A small helical protein faced an awkward chemical problem at this site: exposed greasy side chains lay among acidic ones, along helix, strand and loop. A binder had to cover the grease without burying charges that lacked a partner. The target was a DsrH/TusB family sulfur metabolism protein from Succinimonas. Every structure here, and every rise or fall in binding, came from computation and was never checked by experiment.

The target sequence was: MDNTEKSQVAPGKTSEALPETAAEDNNLAGTAVSPASSAPRVFIINTDPRNSDILSRCLKTMHPDDILYLMGDGVNALLDDELFDVLTDVPSLYVSSYDMTARGINVFCGEEANAAQLVELVSKYGSPVTFK

The starting binder was: SEELERVAKRLLEIAKETGNMQEVWRFWRKQRKKLPRSYSRKLSRFFKKFVRAVMKAISKGFSLKESARRVAKVFLKELQ

Backbone model:
């Protein structure tokens, strides 16, 4: 039906709201009634979950196809017995090998990954979800 | 059940033969995807018990590889 008119004008342009008012966009591919409505998201945890509930909130938000990536102090979750039990149930868990080595963590729960693999995940699945 | 015991035994054999916990983890994930949820809960408890025993051996001074191999041998003996 209508192509959204709300084109973003050239640079230096006036702002415009997200034009998502009236969503009958009938582009074949753009209709997005495609079956890919549940694309995986990448969740990054880089804070020590023993000091906050951020990881637990993340786990409650995640769908089974979503990806959890632990880095920085987030890898300390693997040292907590209760969190380790929960993390072994996450289907797509990645853990930073650099951060594991820096902290002397030897237990494997999840796939070890480096920064290049994180970049690949974000490139494939889009901007990561973070919690505050 | 026979299926759960067979999966647990195979997991332990991988640990005993390789000492490589990443290979154990990959096998575990693959089995979890294939099994009904109720079976995977029992396997999760088994897997967590095994991993905790490995961590205990590491804390006693064994390397990760040797800890995995030693603990797997003990667990296999208990399954007999």
């Amino acid at each position: 039906m209508d192509n959204t008119e709300k084109s973003q004008v050239a640079p230096g342009k006036t702002s415009e709201a997200l034009p998502e008012t009236a969503a009958e966009d009938n582009n074949l591919a753009g209709t997005a009634v495609s079956p890919a409505s549940s694309a995986p998201r990448v969740f990054i945890i880089n804070t020590d979950p023993r000091n906050s509930d951020i990881l637990s909130r993340c786990l409650k938000t995640m769908h089974p196809d979503d990806i959890l990536y632990l880095m920085g102090d987030g890898v300390n979750a693997l040292l907590d017995d209760e969190l380790f039990d929960v993390l072994t149930d996450v289907p797509s868990l990645y853990v930073s090998s650099y951060d594991m080595t820096a902290r002397g963590i030897n237990v494997f729960c999840g796939e070890e990954a480096n920064a290049a693999q994180l970049v690949e995940l974000v490139s494939k699945y889009g901007s990561p979800v973070t919690f505050k | 059940s026979e299926e759960l015991e067979r999966v647990a035994k195979r997991l332990l054999e991988i640990a005993k033969e390789t000492g490589n916990m990443q290979e154990v983890w990959r096998f575990w994930r693959k089995q979890r995807k294939k099994l009904p949820r109720s079976y995977s809960r029992k396997l999760s408890r088994f897997f967590k018990k095994f991993v905790r025993a490995v961590m205990k051996a590491i804390s006693k001074g064994f390397s990760l590889k040797e800890s995995a191999r030693r603990v797997a041998k003990v667990f296999l003996k208990e399954l007999q």

The binder's second and third helices made most of the contacts. They met the target's Phe84, Thr88, Pro91 and the stretch from Phe108 to Glu112, with basic side chains facing Asp85, Asp89 and Glu111. Each design was compared with its parent, the best binder up to that point, and swaps always refer to the binder.

The first design combined E2S, W25Y, V54I and K77A. Of the old residues, only Trp25, on the second helix, held the target, lying against Thr88, Cys109 and Gly110. Predicted affinity increased, and this became the parent. The binder settled a little differently, with Tyr25 against the target's Cys109, Gly110 and Glu111, and Ile54 reaching from the third helix to its Phe108. Positions 2 and 77 stayed out of contact. Isoleucine's extra carbon plausibly helped cover the aromatic ring, though no swap could be credited alone.

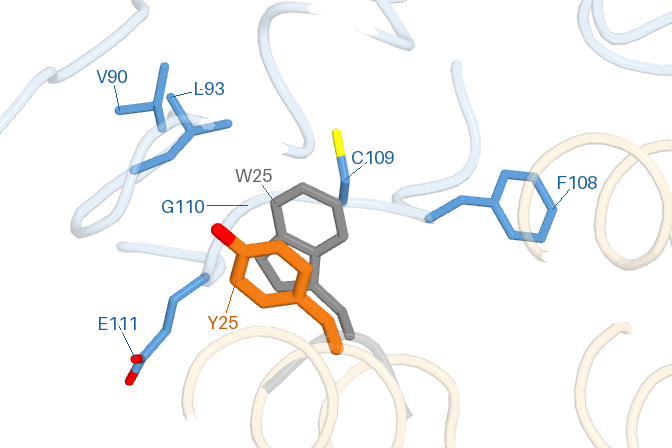
W25Y is shown near the target's Phe108, Cys109, Gly110 and Glu111, with the old side chain gray, the new one orange and target residues blue. Only one of the repeated predictions is pictured each time, with dashes for its possible hydrogen bonds; a bond that most other predictions lack is treated as absent in the text.

Next came a lone swap, A68M, at a fourth-helix alanine that had no lasting contact with the target. Predicted affinity increased sharply, and Met68 was carried forward. The methionine made no such contact either, but the binder moved somewhat and its Phe47 met the target's Thr88. Perhaps the larger side chain adjusted how the helices fitted together; the contacts alone did not explain so large a gain.

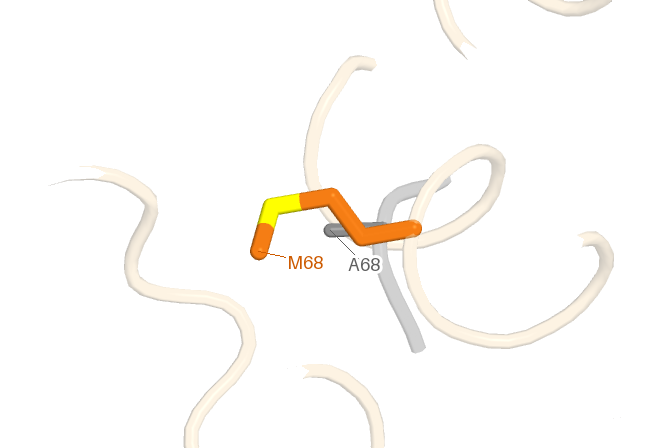
A68M is shown, with no target residue near enough to draw.

The third design paired S44G with L64F. Ser44, on the third helix, had hydrogen-bonded to the target's Asp89, while Leu64, on the fourth, rested on its Phe108. The pair was predicted to be helpful and entered the parent. Gly44 gave up the hydrogen bond, but Phe64 spanned both Asn106 and Phe108, as a broad ring could on an exposed loop. Elsewhere, the binder's Trp28 took over from Phe47 at Thr88, Arg26 leaned onto Glu111, and Arg32 loosened its hold on Asp89. Either swap might have been responsible.

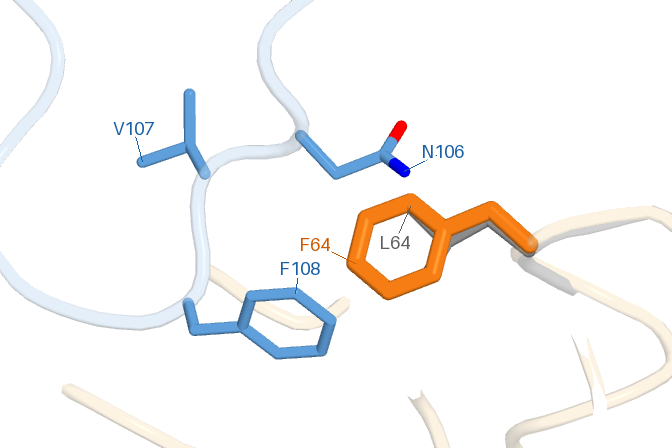
L64F is shown beside the target's Asn106, Val107 and Phe108.

A8K, R32V, K56R and E78A followed. Only Arg32, on the second helix, had engaged the target, through a salt bridge to Asp89 and a hydrogen bond to the Thr88 backbone. Predicted affinity decreased steeply, so the parent stayed. Val32 made neither interaction, and the binder adopted another orientation, with Arg56 against the target's Tyr98. The lost bridge was a possible cause, but the three accompanying swaps left that uncertain.

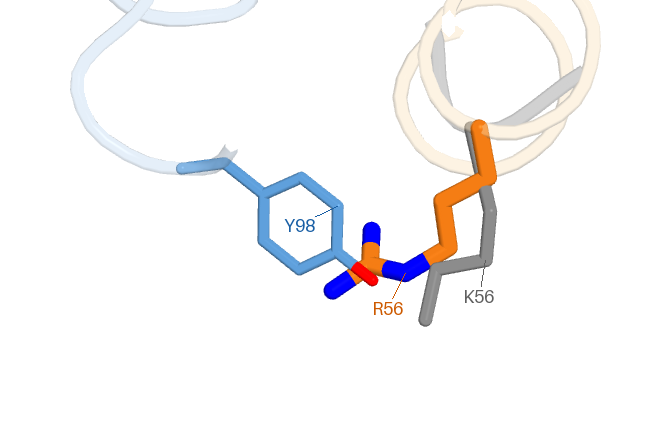
K56R is shown with the target's Tyr98.

The fifth design carried S2G, R26Y and R45K. Ser2 and Arg45 were free of the target, whereas Arg26, on the second helix, lay along its Glu111 and formed a salt bridge there. The set was predicted to be very harmful and was dropped. Tyr26 found no partner, and as the binder slid, its Gln22 lost Glu111 and its Arg52 lost a bridge to Asp81. A neutral ring could not replace arginine's charge, which made R26Y the likeliest culprit.

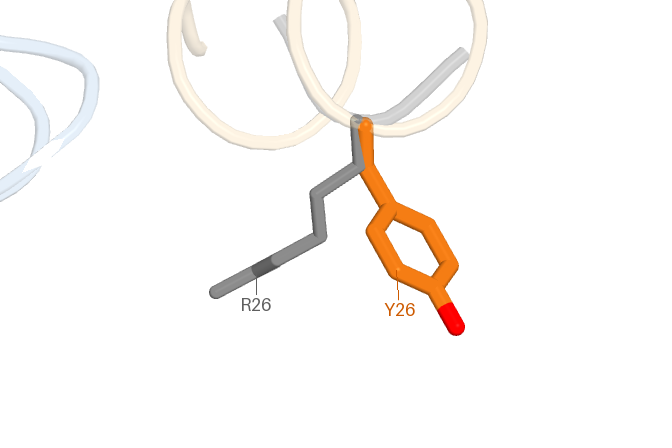
R26Y is shown, with no target residue within drawing range.

Then A8R and S38A, both at positions off the interface, joined F64E, which replaced the ring covering the target's Asn106 and Phe108. A large decrease in predicted affinity ruled this design out. Glu64 hydrogen-bonded to Asn106 and still touched Phe108, and the binder's Phe47 and Ile58 even gained contacts. Those additions may not have repaid the cost of putting a carboxylate against a greasy ring on an already acidic target.

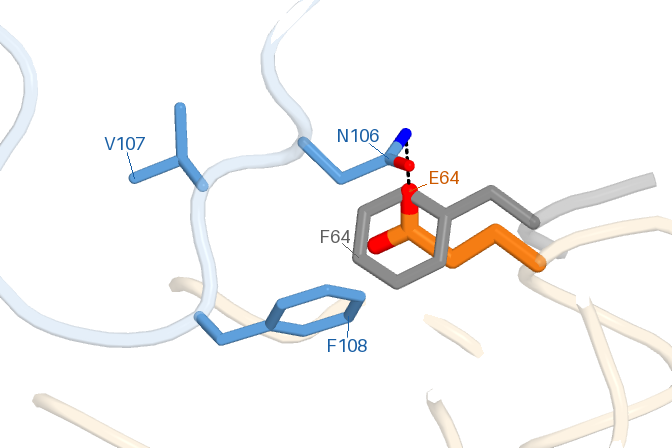
F64E is shown next to the target's Asn106, Val107 and Phe108.

The seventh design brought together R45L, F47N, V51T and E78L. On the third helix, Val51 sat against the target's Phe84 and Phe108, and Phe47 grazed Thr88, Phe108 and Cys109; the other two made no contact. Predicted affinity fell heavily, and the parent stood. No reliable complex emerged, so new contacts could not be read. Making two greasy residues polar had probably spoiled the nonpolar face, and perhaps the binder's own core.

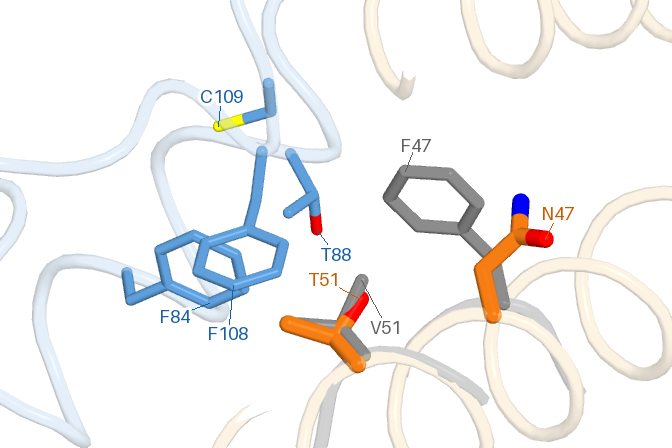
V51T and F47N are shown with the target's Phe84, Thr88, Phe108 and Cys109.

F46L and E78R changed residues on the third and fourth helices, neither of which had a regular partner on the target. They were predicted to be strongly harmful and were not kept. The new residues also stayed clear of the target. The binder's Arg26 no longer lay along Glu111, while Arg32 and Phe47 gained contact with Asp89 and Thr88, respectively. These small changes offered little explanation, although an effect on the binder's fold was conceivable.

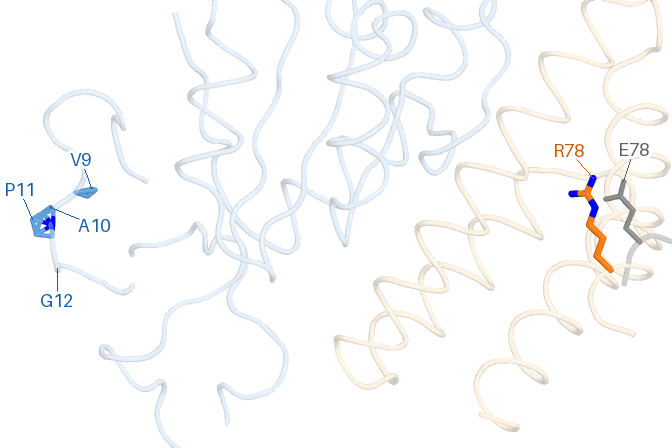
E78R is shown near the target's Val9, Ala10, Pro11 and Gly12.

The ninth design combined R32V, K42R and M55K. Arg32 still held the target's Asp89 and Thr88 backbone, Lys42 touched nothing there, and Met55, on the third helix, rested on its Phe108. Predicted affinity increased, giving a new parent. Val32 and Arg42 made no contact, and the binder shifted, breaking the bridge from its Arg52 to Asp81. Lys55 kept hold of Phe108, presumably laying its carbon chain on the ring while its charged tip stayed in water near an acidic surface. Arg32 was evidently dispensable here, which weakened the case against R32V in the fourth design.

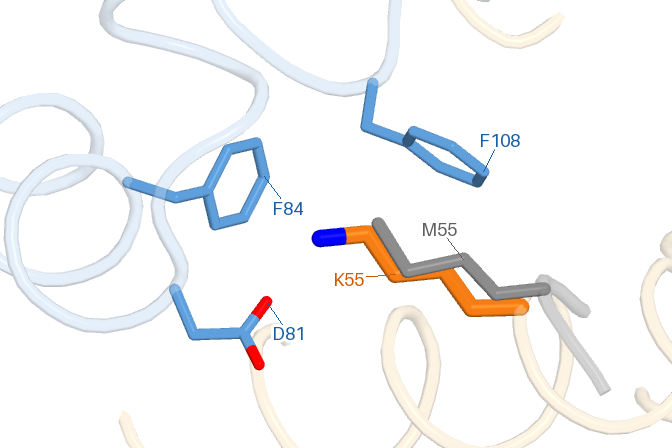
M55K is shown among the target's Asp81, Phe84 and Phe108.

K55I then changed only that lysine lying on the target's Phe108. Predicted affinity decreased greatly, and the lysine stayed. Ile55 still touched Phe108, but the binder was displaced. Since both methionine and lysine had served here, the position seemed to need a long, flexible chain, which a short, branched one could not mimic however greasy it was. The lost charge may have contributed too.

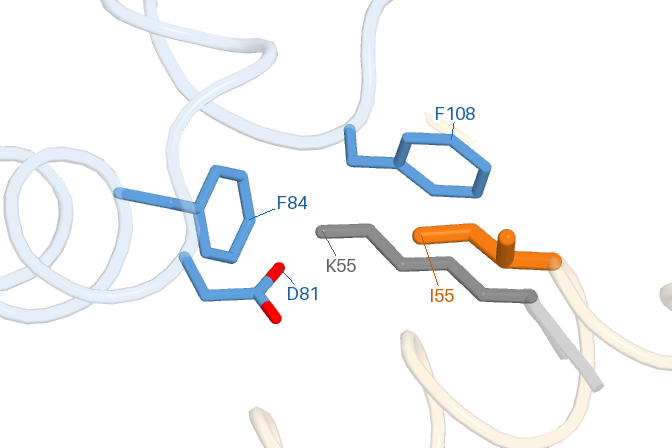
K55I is shown with the target's Asp81, Phe84 and Phe108.

The eleventh design contained Q22M, R26M, K55I and F64I. Gln22, on the second helix, had hydrogen-bonded to the target backbone at Gly110 and Glu112, and Arg26 had paired with Glu111. Lys55 and Phe64 had both covered Phe108. This combination was predicted to be severely harmful and was discarded. The binder moved to another surface, with Met22 on the target's Ala116, Ile55 on Leu118, Val122 and Pro128, and Ile64 on Val119, Glu120 and Ser123. Losing the polar anchors may have freed it to wander, though K55I had been costly even alone.

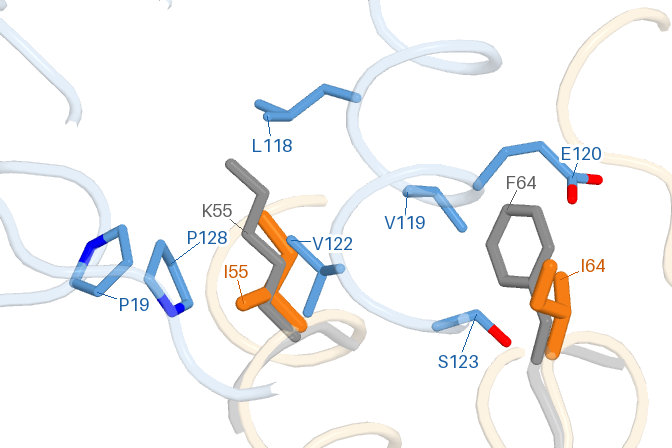
K55I and F64I are shown with target residues including Leu118, Val119, Glu120, Val122, Ser123 and Pro128.

G44S and I58Q came next, both on the third helix. Gly44 had no target partner, and Ile58 only brushed the target's Asn106 and Phe108. Predicted affinity decreased, and neither swap was retained. The restored Ser44 merely skimmed Asp89, while Gln58 hydrogen-bonded to Asn106. As with Glu64, a new bond to that asparagine came without a net gain, possibly because it cost nonpolar cover beside Phe108.

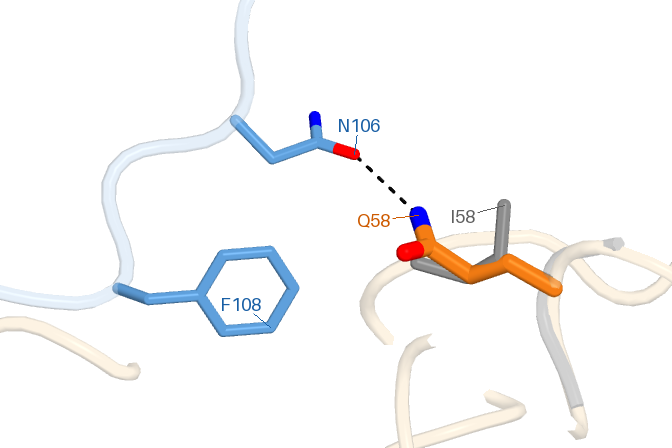
I58Q is shown beside the target's Asn106 and Phe108.

The thirteenth design made the swaps M21I, K55V, I58V and F64N. All four old residues touched the target's Phe108, Ile58 only lightly, and Ile58 and Phe64 also reached Asn106. Predicted affinity dropped a long way, leaving the parent in place. The binder had no trustworthy placement on the target. Shortening so many side chains around one ring, and making one polar, had probably dismantled its pocket.

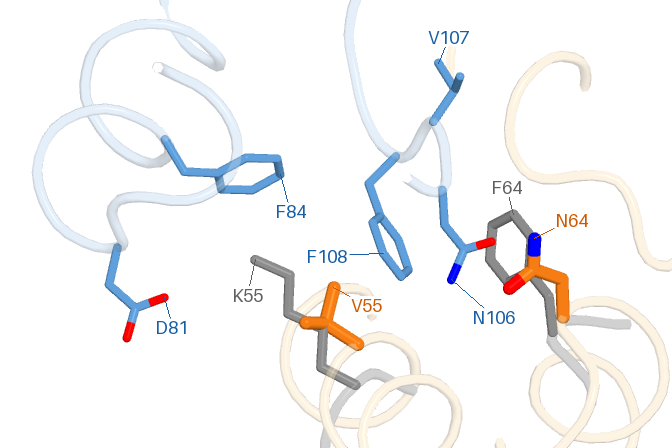
K55V and F64N are shown with the target's Asp81, Phe84, Asn106, Val107 and Phe108.

In the following design, R29M, V32A, A53G and F64L went in together. Arg29, on the second helix, lay against the target's Pro91, and Phe64 against its Asn106 and Phe108; Val32 and Ala53 were out of contact. The swaps were predicted to be harmless, though with no real gain the parent was kept. Met29 preserved the Pro91 contact, suggesting that arginine's carbon chain mattered more than its charge. Leu64 lost Asn106 but held Phe108, so an aromatic ring appeared optional there.

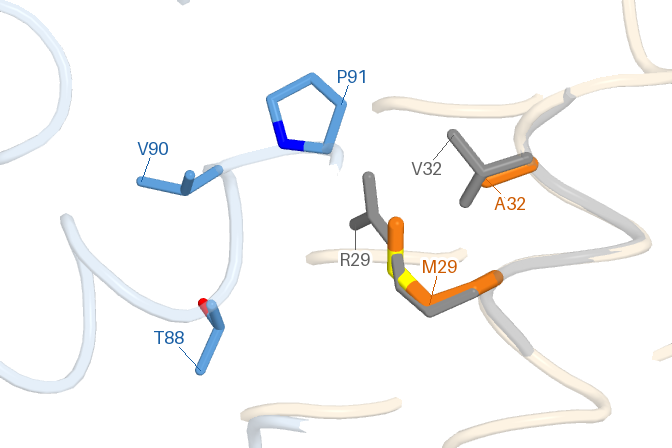
R29M and V32A are shown near the target's Thr88, Val90 and Pro91.

The fifteenth design introduced Y25L, R29F, I54V and K55L. Tyr25 had lain on the target's Cys109 and Gly110 and hydrogen-bonded to the Gly110 backbone. Arg29 had touched Pro91, and Ile54 and Lys55 had touched Phe108. Predicted affinity decreased drastically, and the design was set aside. No dependable binding geometry was found. Leu25 could not supply tyrosine's hydrogen bond, Val54 had less reach, and positions 29 and 55 lost their flexible chains; any of these might have mattered.

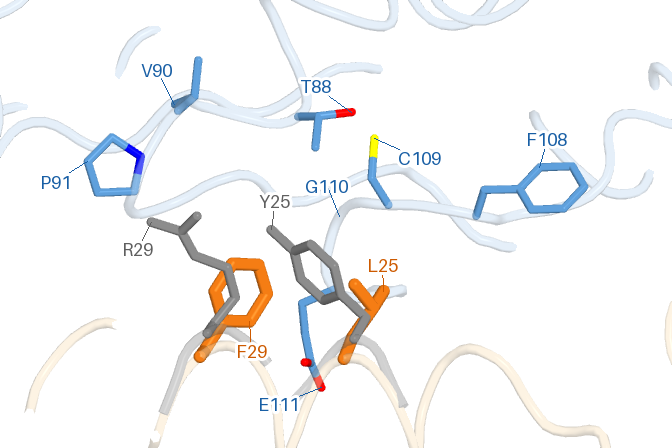
Y25L and R29F are shown with target residues including Thr88, Pro91, Cys109, Gly110 and Glu111.

A57F, S67G and V71A altered third- and fourth-helix residues that did not engage the target. Predicted affinity was essentially unchanged, and the parent remained. The new side chains stayed off the interface, and the binder's Phe64 added a contact with the target's Val107 to no evident benefit. These positions seemed tolerant, at least in this combination.

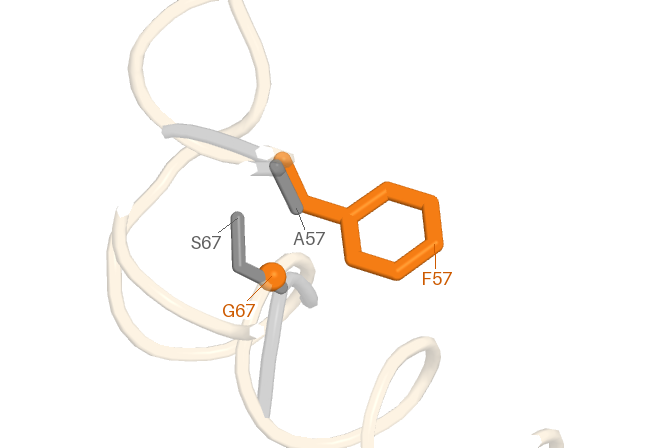
A57F and S67G are shown, with no target residue close enough to appear.

The best binder overall was therefore the ninth design, carrying E2S, W25Y, R32V, K42R, S44G, V54I, M55K, L64F, A68M and K77A. Its predicted affinity was far above that of the start, and its interface was modelled with confidence.

Its sequence was: SSELERVAKRLLEIAKETGNMQEVYRFWRKQVKKLPRSYSRRLGRFFKKFVRAIKKAISKGFSFKESMRRVAKVFLAELQ

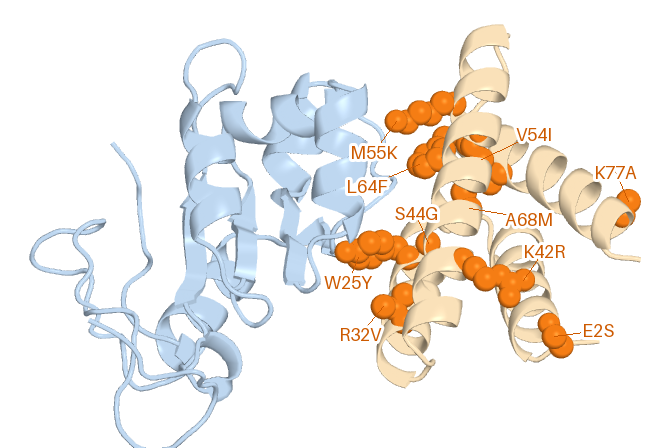
The whole final complex is shown with the target pale blue, the binder pale orange and side chains that differ from the start as orange spheres.

Above all, the predictions favored a nonpolar collar around the target's Phe108, built from the binder's Met21, Val51, Ile54, Lys55 and Phe64, with Val51 also covering Phe84. Position 55 did best with a long, unbranched chain, and position 64 accepted phenylalanine or leucine. Beside the collar, the favored binder used Gln22 and Tyr25 to hydrogen-bond to the target backbone around Gly110, and Arg26 to pair with Glu111. Trp28 covered Thr88, a flexible arginine or methionine at 29 met Pro91, and Lys48 held the Asp85 backbone and bridged to Asp89, making other bonds to Asp89 apparently expendable. Behind the interface, methionine was strongly preferred to alanine at 68.

The predictions argued against isoleucine at 55 and, less directly because those swaps came in groups, against removing the charge at 26 or placing short or polar side chains around Phe108, even when they gained a hydrogen bond.